Engineer: A glutamate near the end of a helix in the putative bacterial oxidoreductase YciK meets all three binding loops of our nanobody. The target sequence is MVQIPETFSPSQGLLDDKIILVTGATGGFGKAISLACAGHGASVILLARNLRLTEALYDEIENAGYPKPAIYPMNLEGATEHDYQELAKNIDQEFGRLDGLIHCAAMLGTPTPFEHSDTETWYQVHQVNLHAAYLLTRSVISLLKQSKQASLVFITDDKKTAYWDAYTVSKQGVVAMAQLLAAEFEGSSLHVNWVNPGKTRTALQLSAFPAADNNLLPVPADHAKLFLYLMSDELEENGDSFTP

The starting nanobody, numbered sequentially rather than by an antibody scheme, is QVQLQESGGGLVQAGGSLRLSCAASGHTSSLFAYGWFRQAPGKEREFVGAIRWRNGRTSYADSVKDRFTISRDNAKNTVYLEMNNLKPEDTAVYYCAAAKYLSADLEDPEEYNYWGQGTQVTVSS

Backbone model:
């Protein structure tokens, strides 16, 4: 695991002119990362299912005087390969390239003993956490390759105690996919890395540990500097696991 | 929360020219693209053309390509439809529409979130 350089100090225009796609844009990490990237000059594509929350995030970015984002409504639970092909076409027509992709969408499912695992929930968790990340990345990989320097980032989690069911299995599958992509694109303009943020105050964390005192945990915004580095032209790493 | 108002319609002779305006007010900063549509009596509403606000790129229906031009004035939040070499078959009510989402198919009227009241264009022979 690696940390960002201690000398990294994000300038106001760090991400000027970058086009960055964020999935799960209305979730804890997605919202914080979108605000941070836009605040440093990026045009952010907000991919999320909840239209009201996405429009509220759009307004927050615009009212702050940041570059105008784009809204892409999409429900990853039911999305097909065709839907991802249309997404890629729409990004190409509007922007002509993609400089960053951050996979923030995640589904916890239901923590449970393995023998009581619900098959439908198992498939849904894999659909959101693993298959959507695969299909989306595959559909936009050519747009990422058109950038002078592109960054692909996955958010991982290594919950290894009992009962995490499809959540941990799907998140380990994401690590394997990221490692294969990093190896394939080694030496290219496309950098592939992943982040294990640790316990962070998110809706997912609250659902997983409702009795815990989550107020002691960092908020997603406390990790913004890490994602700014990962989206920046200062990024040198490929195939690394980053931690705050 | 967005209002669109068309103007500039009227009666014109075949072969003539006309310029329509669409003034947008309200929360216009949320708009991704504008479209022009038209509806002749007894016919369905048809796509005329569209403009993407961020990059100014335009697209047109085949029936009006090379005769119609869409442009914008960012300072006035106004979109224009310049119509040249008008034909009697261009007679219709012309509507301005606006879309909020990058996912929108700009030729599909059902994917537009806001609509103007329309302005009549009549081309006499």
């Amino acid at each position: 695991m690696v940390q960002i350089p201690e000398t990294f100090s994000p300038s106001q225009g760090l991400l000027d002119d970058k086009i960055i796609l964020v999935t799960g844009a209305t979730g804890g990490f997605g919202k914080a990362i979108s605000l941070a990237c836009a605040g440093h000059g990026a045009s952010v594509i907000l991919l999320a299912r909840n239209l009201r929350l996405t429009e509220a995030l759009y307004d927050e970015i615009e009212n702050a005087g940041y570059p105008k984002p784009a809204i892409y409504p999409m429900n990853l639970e039911g999305a097909t390969e065709h839907d991802y092909q249309e997404l890629a076409k729409n990004i190409d027509q509007e922007f002509g390239r993609l400089d960053g992709l951050i996979h923030c969408a995640a589904m916890l499912g239901t923590p449970t003993p393995f023998e009581h695992s619900d098959t439908e929930t198992w498939y849904q968790v894999h659909q959101v956490n693993l298959h959507a990340a695969y299909l989306l990345t595959r559909s936009v990989i050519s747009l990422l390759k058109q950038s002078k320097q592109a960054s692909l980032v996955f958010i991982t989690d290594d919950k290894k105690t009992a009962y995490w069911d499809a959540y941990t299995v799907s998140k380990q599958g994401v690590v394997a996919m990221a490692q294969l992509l990093a190896a394939e694109f080694e030496g290219s303009s496309l950098h592939v890395n992943w982040v294990n943020p640790g316990k962070t105050r998110t809706a997912l964390q609250l659902s997983a540990f409702p009795a815990a005192d989550n107020n002691l945990l960092p908020v997603p915004a406390d990790h913004a500097k890490l994602f700014l580095y990962l989206m920046s032209d200062e990024l040198e790493e490929n195939g690394d696991s980053f931690t705050p | 929360q967005v209002q669109l108002q068309e103007s500039g319609g009227g009666l014109v002779q075949a072969g003539g020219s006309l310029r329509l305006s669409c003034a947008a007010s309200g929360h216009t900063s949320s708009l991704f693209a504008y479209g022009w549509f038209r509806q002749a009596p007894g016919k369905e509403r048809e796509f005329v053309g569209a403009i993407r606000w961020r990059n100014g790129r335009t697209s047109y229906a085949d029936s009006v390509k090379d005769r119609f031009t869409i442009s914008r004035d960012n300072a006035k939040n106004t979109v224009y439809l310049e119509m040249n070499n008008l034909k009697p078959e261009d007679t219709a009510v012309y509507y301005c529409a606006a879309a909020k989402y990058l996912s929108a198919d700009l030729e599909d009227p059902e994917e537009y979130n806001y609509w103007g009241q329309g302005t009549q264009v009549t081309v006499s022979s």

Analyst: That is the target's Glu94. All structures and binding effects here are computed, and only experiments could confirm them.

Engineer: What happens in the first step, with nanobody mutations L31D, R57Q and Y101V?

Analyst: Predicted binding is much weaker, with no reliable pose. Tyr101 in CDR3 originally covers the target's Leu51, Ile71 and Pro73 and hydrogen-bonds to Glu55, a reach valine lacks. That is the likeliest cause, since Leu31 contributes a backbone bond and Arg57 only a glancing contact, but no mutation is isolated.

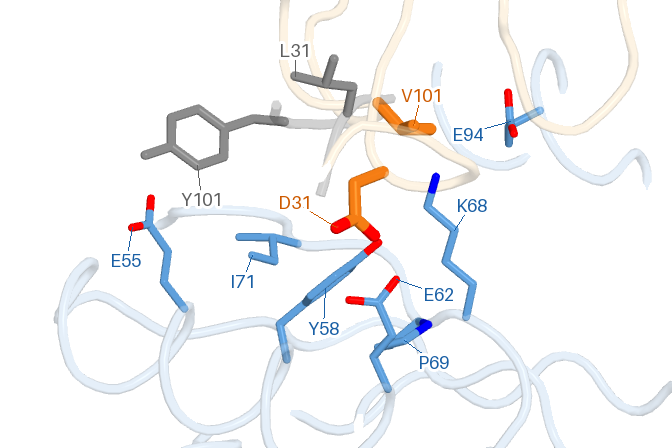
Y101V and L31D are overlaid on the earlier pose near target Glu55, Lys68 and Ile71, with old side chains gray, new ones orange and target residues blue. Throughout, dashed lines are the polar contacts of just the one model drawn; some don't hold up in repeat predictions, and the text doesn't count them.

Engineer: Back on the starting design, what about F32I in CDR1?

Analyst: Predicted affinity rises, making this the incumbent. Isoleucine touches the target's Glu94 less than phenylalanine does, but the binder's Leu102 gains contact with target Ile45 and a backbone hydrogen bond to Asn90. The smaller side chain may let CDR3 settle closer.

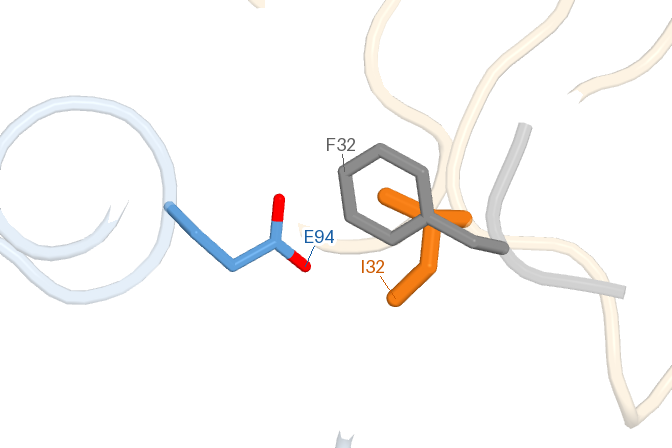
F32I is shown beside target Glu94.

Engineer: And adding E107S and E111S in CDR3?

Analyst: The design is predicted to bind more tightly, so both stay. Contacts don't explain it: neither position steadily touches the target, before or after. Shedding negative charge may suit this acidic site.

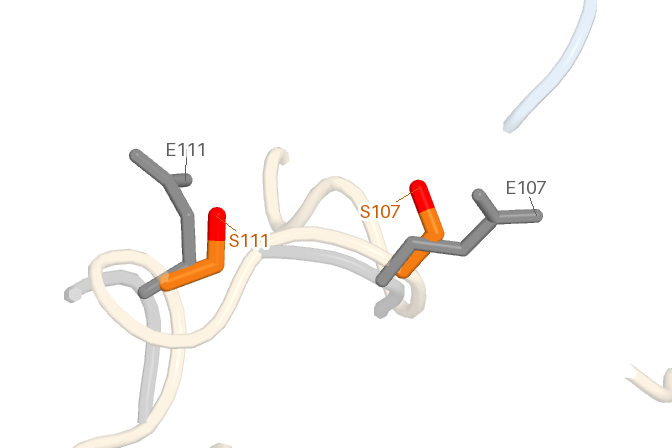
E107S and E111S are shown with no target residue close enough to draw.

Engineer: What do S30I, N55R and R57Y do?

Analyst: Predicted binding is stronger, and this becomes the incumbent. Ile30 rests against the target's Tyr58, which serine by now only grazes. In CDR2, Arg55 trades asparagine's bonds to the target backbone at Gln93 and Glu94 for one at Asp92, and lies across Phe95 and Gly96. Tyr57 keeps arginine's contact with target Gln93. Broader packing may help, though the credit can't be divided.

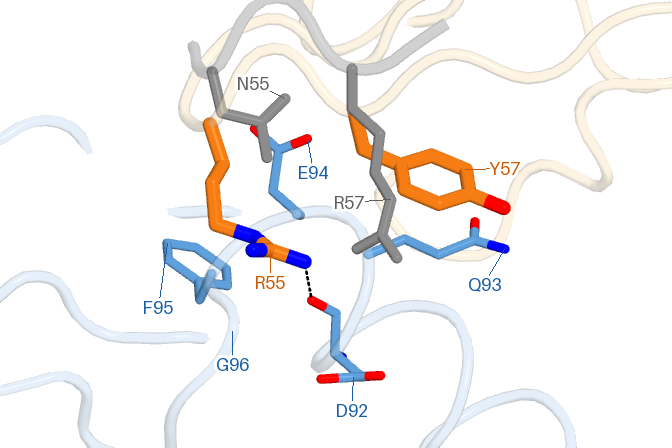
N55R and R57Y are shown along target Asp92 to Gly96.

Engineer: How about W53F, R54L and Y57N, all in CDR2?

Analyst: Predicted affinity falls sharply. Arg54 bonds to the target backbone at Lys68 and Pro69 and forms a salt bridge with Glu94. Leucine keeps the packing against Glu94 and Phe95 but none of those bonds, which plausibly matters. Position 53 stays peripheral, while Asn57 swaps packing against target Gln93 for a bond to its backbone.

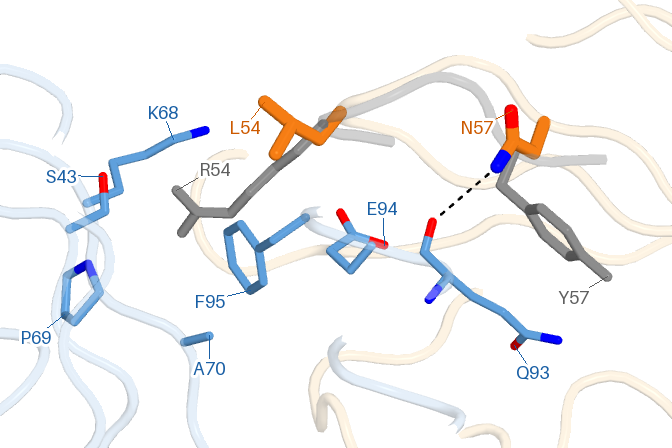
R54L and Y57N are shown near target Lys68, Pro69 and Gln93 to Phe95.

Engineer: Suppose the incumbent takes I30R and R55N?

Analyst: Predicted binding is essentially unchanged, so the incumbent stays. Arg30 keeps contact with the target's Tyr58 and adds salt bridges to Glu55, Asp59 and Glu62, while Asn55 returns to its earlier backbone bonds. Gains and losses may cancel, or exposed salt bridges may add little in water.

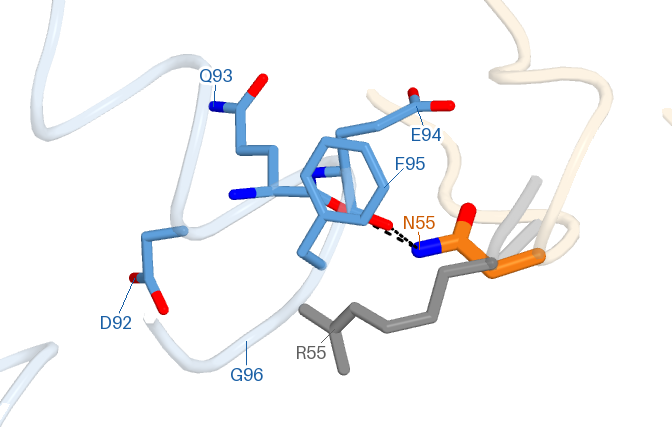
R55N is shown beside target Asp92 to Gly96.

Engineer: What comes of R52M, L102V and A104N?

Analyst: This is expected to be a far weaker binder, and no dependable pose emerges. In the incumbent, Arg52 hydrogen-bonds to the target's Asn90 and Gln93, and Leu102 nestles among Ile45, Ala70 and Tyr72. Methionine lacks arginine's donors and valine is shorter than leucine, so either could be responsible. Ala104 only brushes target Asn90.

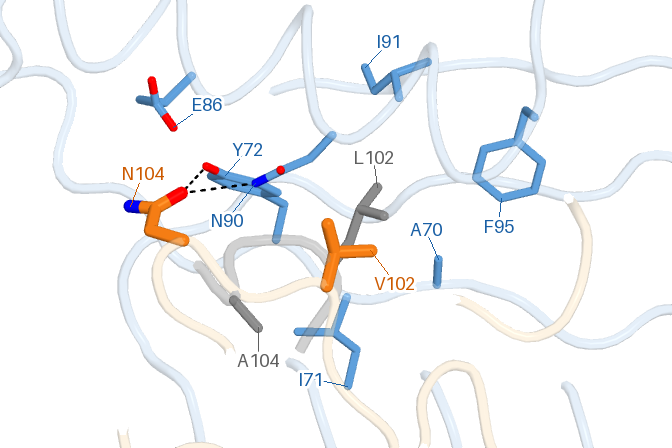
L102V and A104N are shown near target Ala70, Tyr72 and Asn90.

Engineer: And I30R and R55N again, now with I32Y?

Analyst: Predicted binding is much weaker. Since the pair alone is neutral, I32Y accounts for the drop in this setting. Tyrosine leaves isoleucine's contact with target Glu94 for Lys68 and Ala70, bonding to the backbone of Pro69 and Ala70. Despite those bonds, an aromatic ring seems to fit poorly, consistent with F32I.

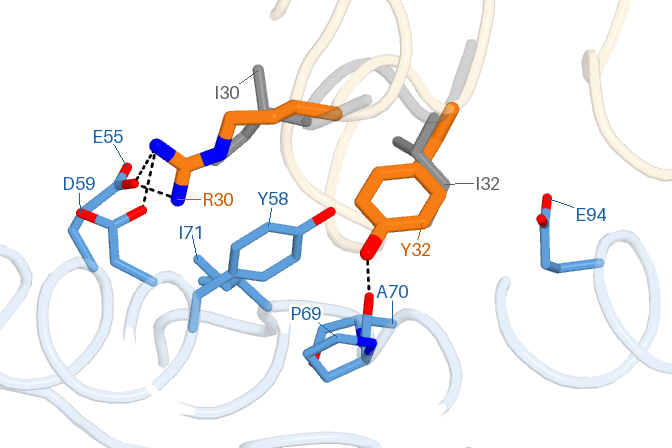
I32Y and I30R are shown near target Glu55, Tyr58, Pro69 and Ala70.

Engineer: What about R55E with Y57N?

Analyst: Predicted affinity drops steeply. The binder's new glutamate loses arginine's contacts with target Asp92, Phe95 and Gly96, and Asn57 again trades packing for a backbone bond. A carboxylate cannot donate hydrogen bonds to carbonyls and may be repelled by nearby acids, though Y57N could share the blame.

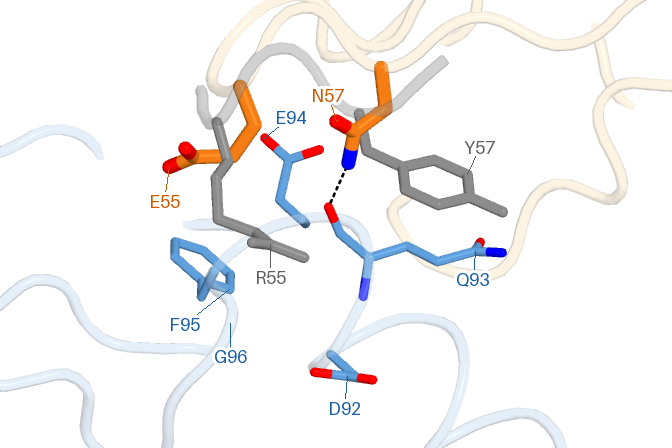
R55E and Y57N are shown along target Asp92 to Gly96.

Engineer: How do R52I, Y57D and A104V fare?

Analyst: The variant is predicted to bind far more weakly. Ile52 touches the target's Glu94 but loses arginine's bonds to Asn90 and Gln93. Asp57 scarcely reaches Gln93, and position 104 remains marginal. The binder's Arg54 also lets go of target Lys68 and Pro69, suggesting a wider loosening of CDR2.

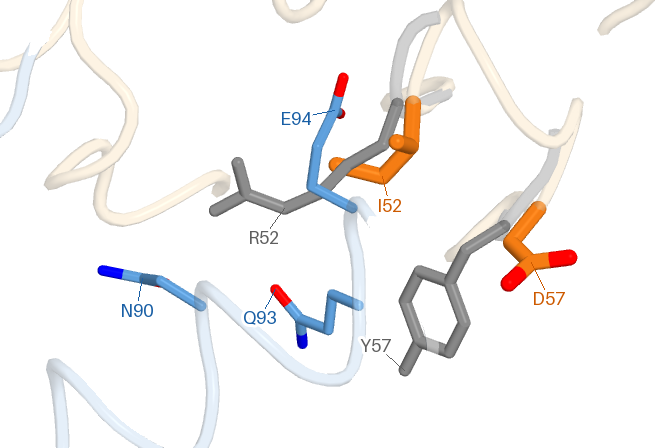
R52I and Y57D are shown near target Asn90, Gln93 and Glu94.

Engineer: And R52L, R54K and Y57S?

Analyst: Predicted binding is again much weaker. Leu52 meets the target's Gln93 without hydrogen bonding, and Ser57 hardly contacts it. Lys54 still lies against target Glu94 and Phe95 but lacks arginine's polar contacts. Charge alone may not replace a guanidinium group, although lysine isn't tested separately.

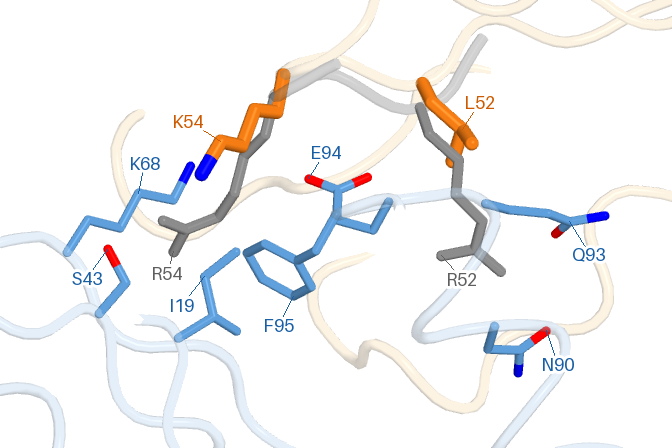
R54K and R52L are shown near target Lys68, Asn90 and Glu94.

Engineer: What does I32L do alone?

Analyst: Predicted affinity holds about level, and Ile32 stays. Leucine keeps the contact with target Glu94 and adds Ala70. Either aliphatic shape appears to fit.

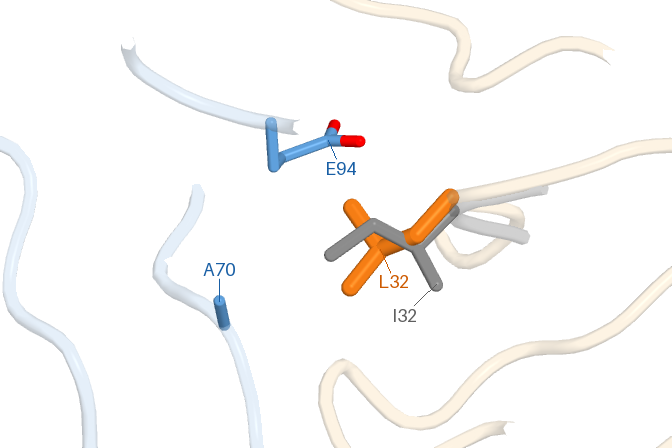
I32L is shown with target Ala70 and Glu94.

Engineer: How about R52N with L102R?

Analyst: Expect a much weaker binder, with no trustworthy predicted pose. Asparagine may be too short for Arg52's bonds to target Asn90 and Gln93, while Arg102 would bring charge into leucine's largely nonpolar niche.

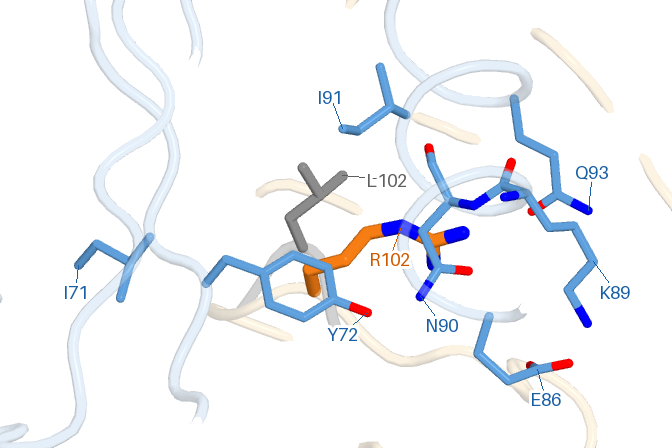
L102R is overlaid on the earlier pose near target Ile71, Tyr72 and Asn90.

Engineer: And Y57R with L102F?

Analyst: Predicted affinity falls a long way, and the pose is uncertain. Arg57 is tolerated in earlier designs, contacting target Gln93 as tyrosine does, so suspicion rests on Phe102. Its ring may crowd leucine's space and disturb the backbone pairing with target Ile71.

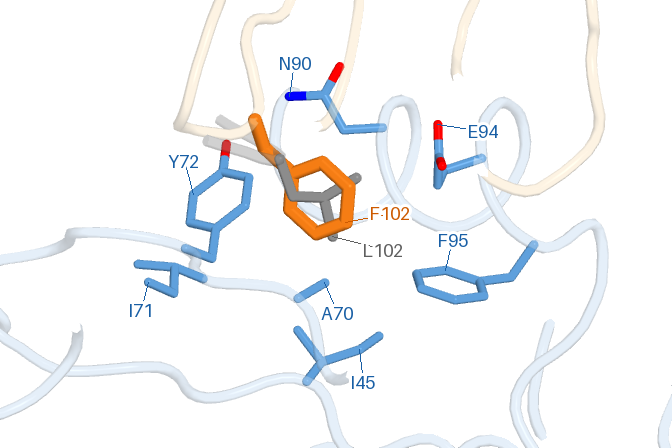
L102F is shown among target Ile45, Ala70, Ile71 and Tyr72.

Engineer: Which design is best overall?

Analyst: The one from the fourth step, carrying S30I, F32I, N55R, R57Y, E107S and E111S. Its modelled interface is confident, and it is predicted to bind far more tightly than the start. Its sequence is QVQLQESGGGLVQAGGSLRLSCAASGHTSILIAYGWFRQAPGKEREFVGAIRWRRGYTSYADSVKDRFTISRDNAKNTVYLEMNNLKPEDTAVYYCAAAKYLSADLSDPESYNYWGQGTQVTVSS

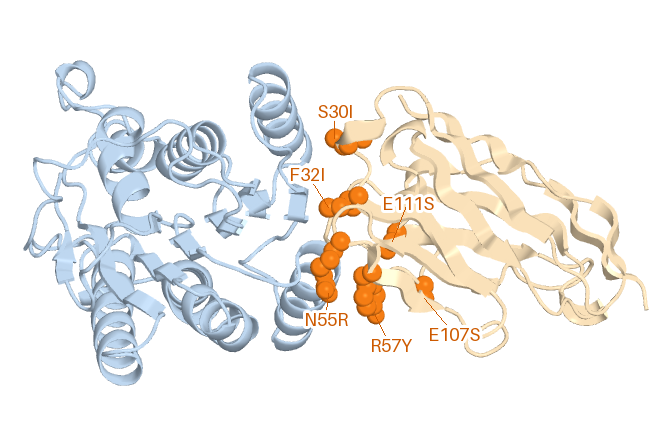
The final complex shows the target in pale blue, the binder in pale orange and the changed side chains as orange spheres.

Engineer: So what does this target want?

Analyst: The predictions favor a CDR3 with Tyr101 over the target's nonpolar patch, Leu102 fitted beside the Ile71 strand, and Lys100 paired with target Glu55. In CDR2 they favor arginines at 52 and 54, bonding around target Glu94, arginine or possibly asparagine at 55, and a large side chain such as tyrosine at 57. CDR1 does best with isoleucine or leucine at 32, and accommodates isoleucine or arginine at 30 against target Tyr58.

They disfavor aromatics at 32 and, on evidence from combined mutations, added acidic residues and replacements of Arg52, Arg54, Tyr101 or Leu102.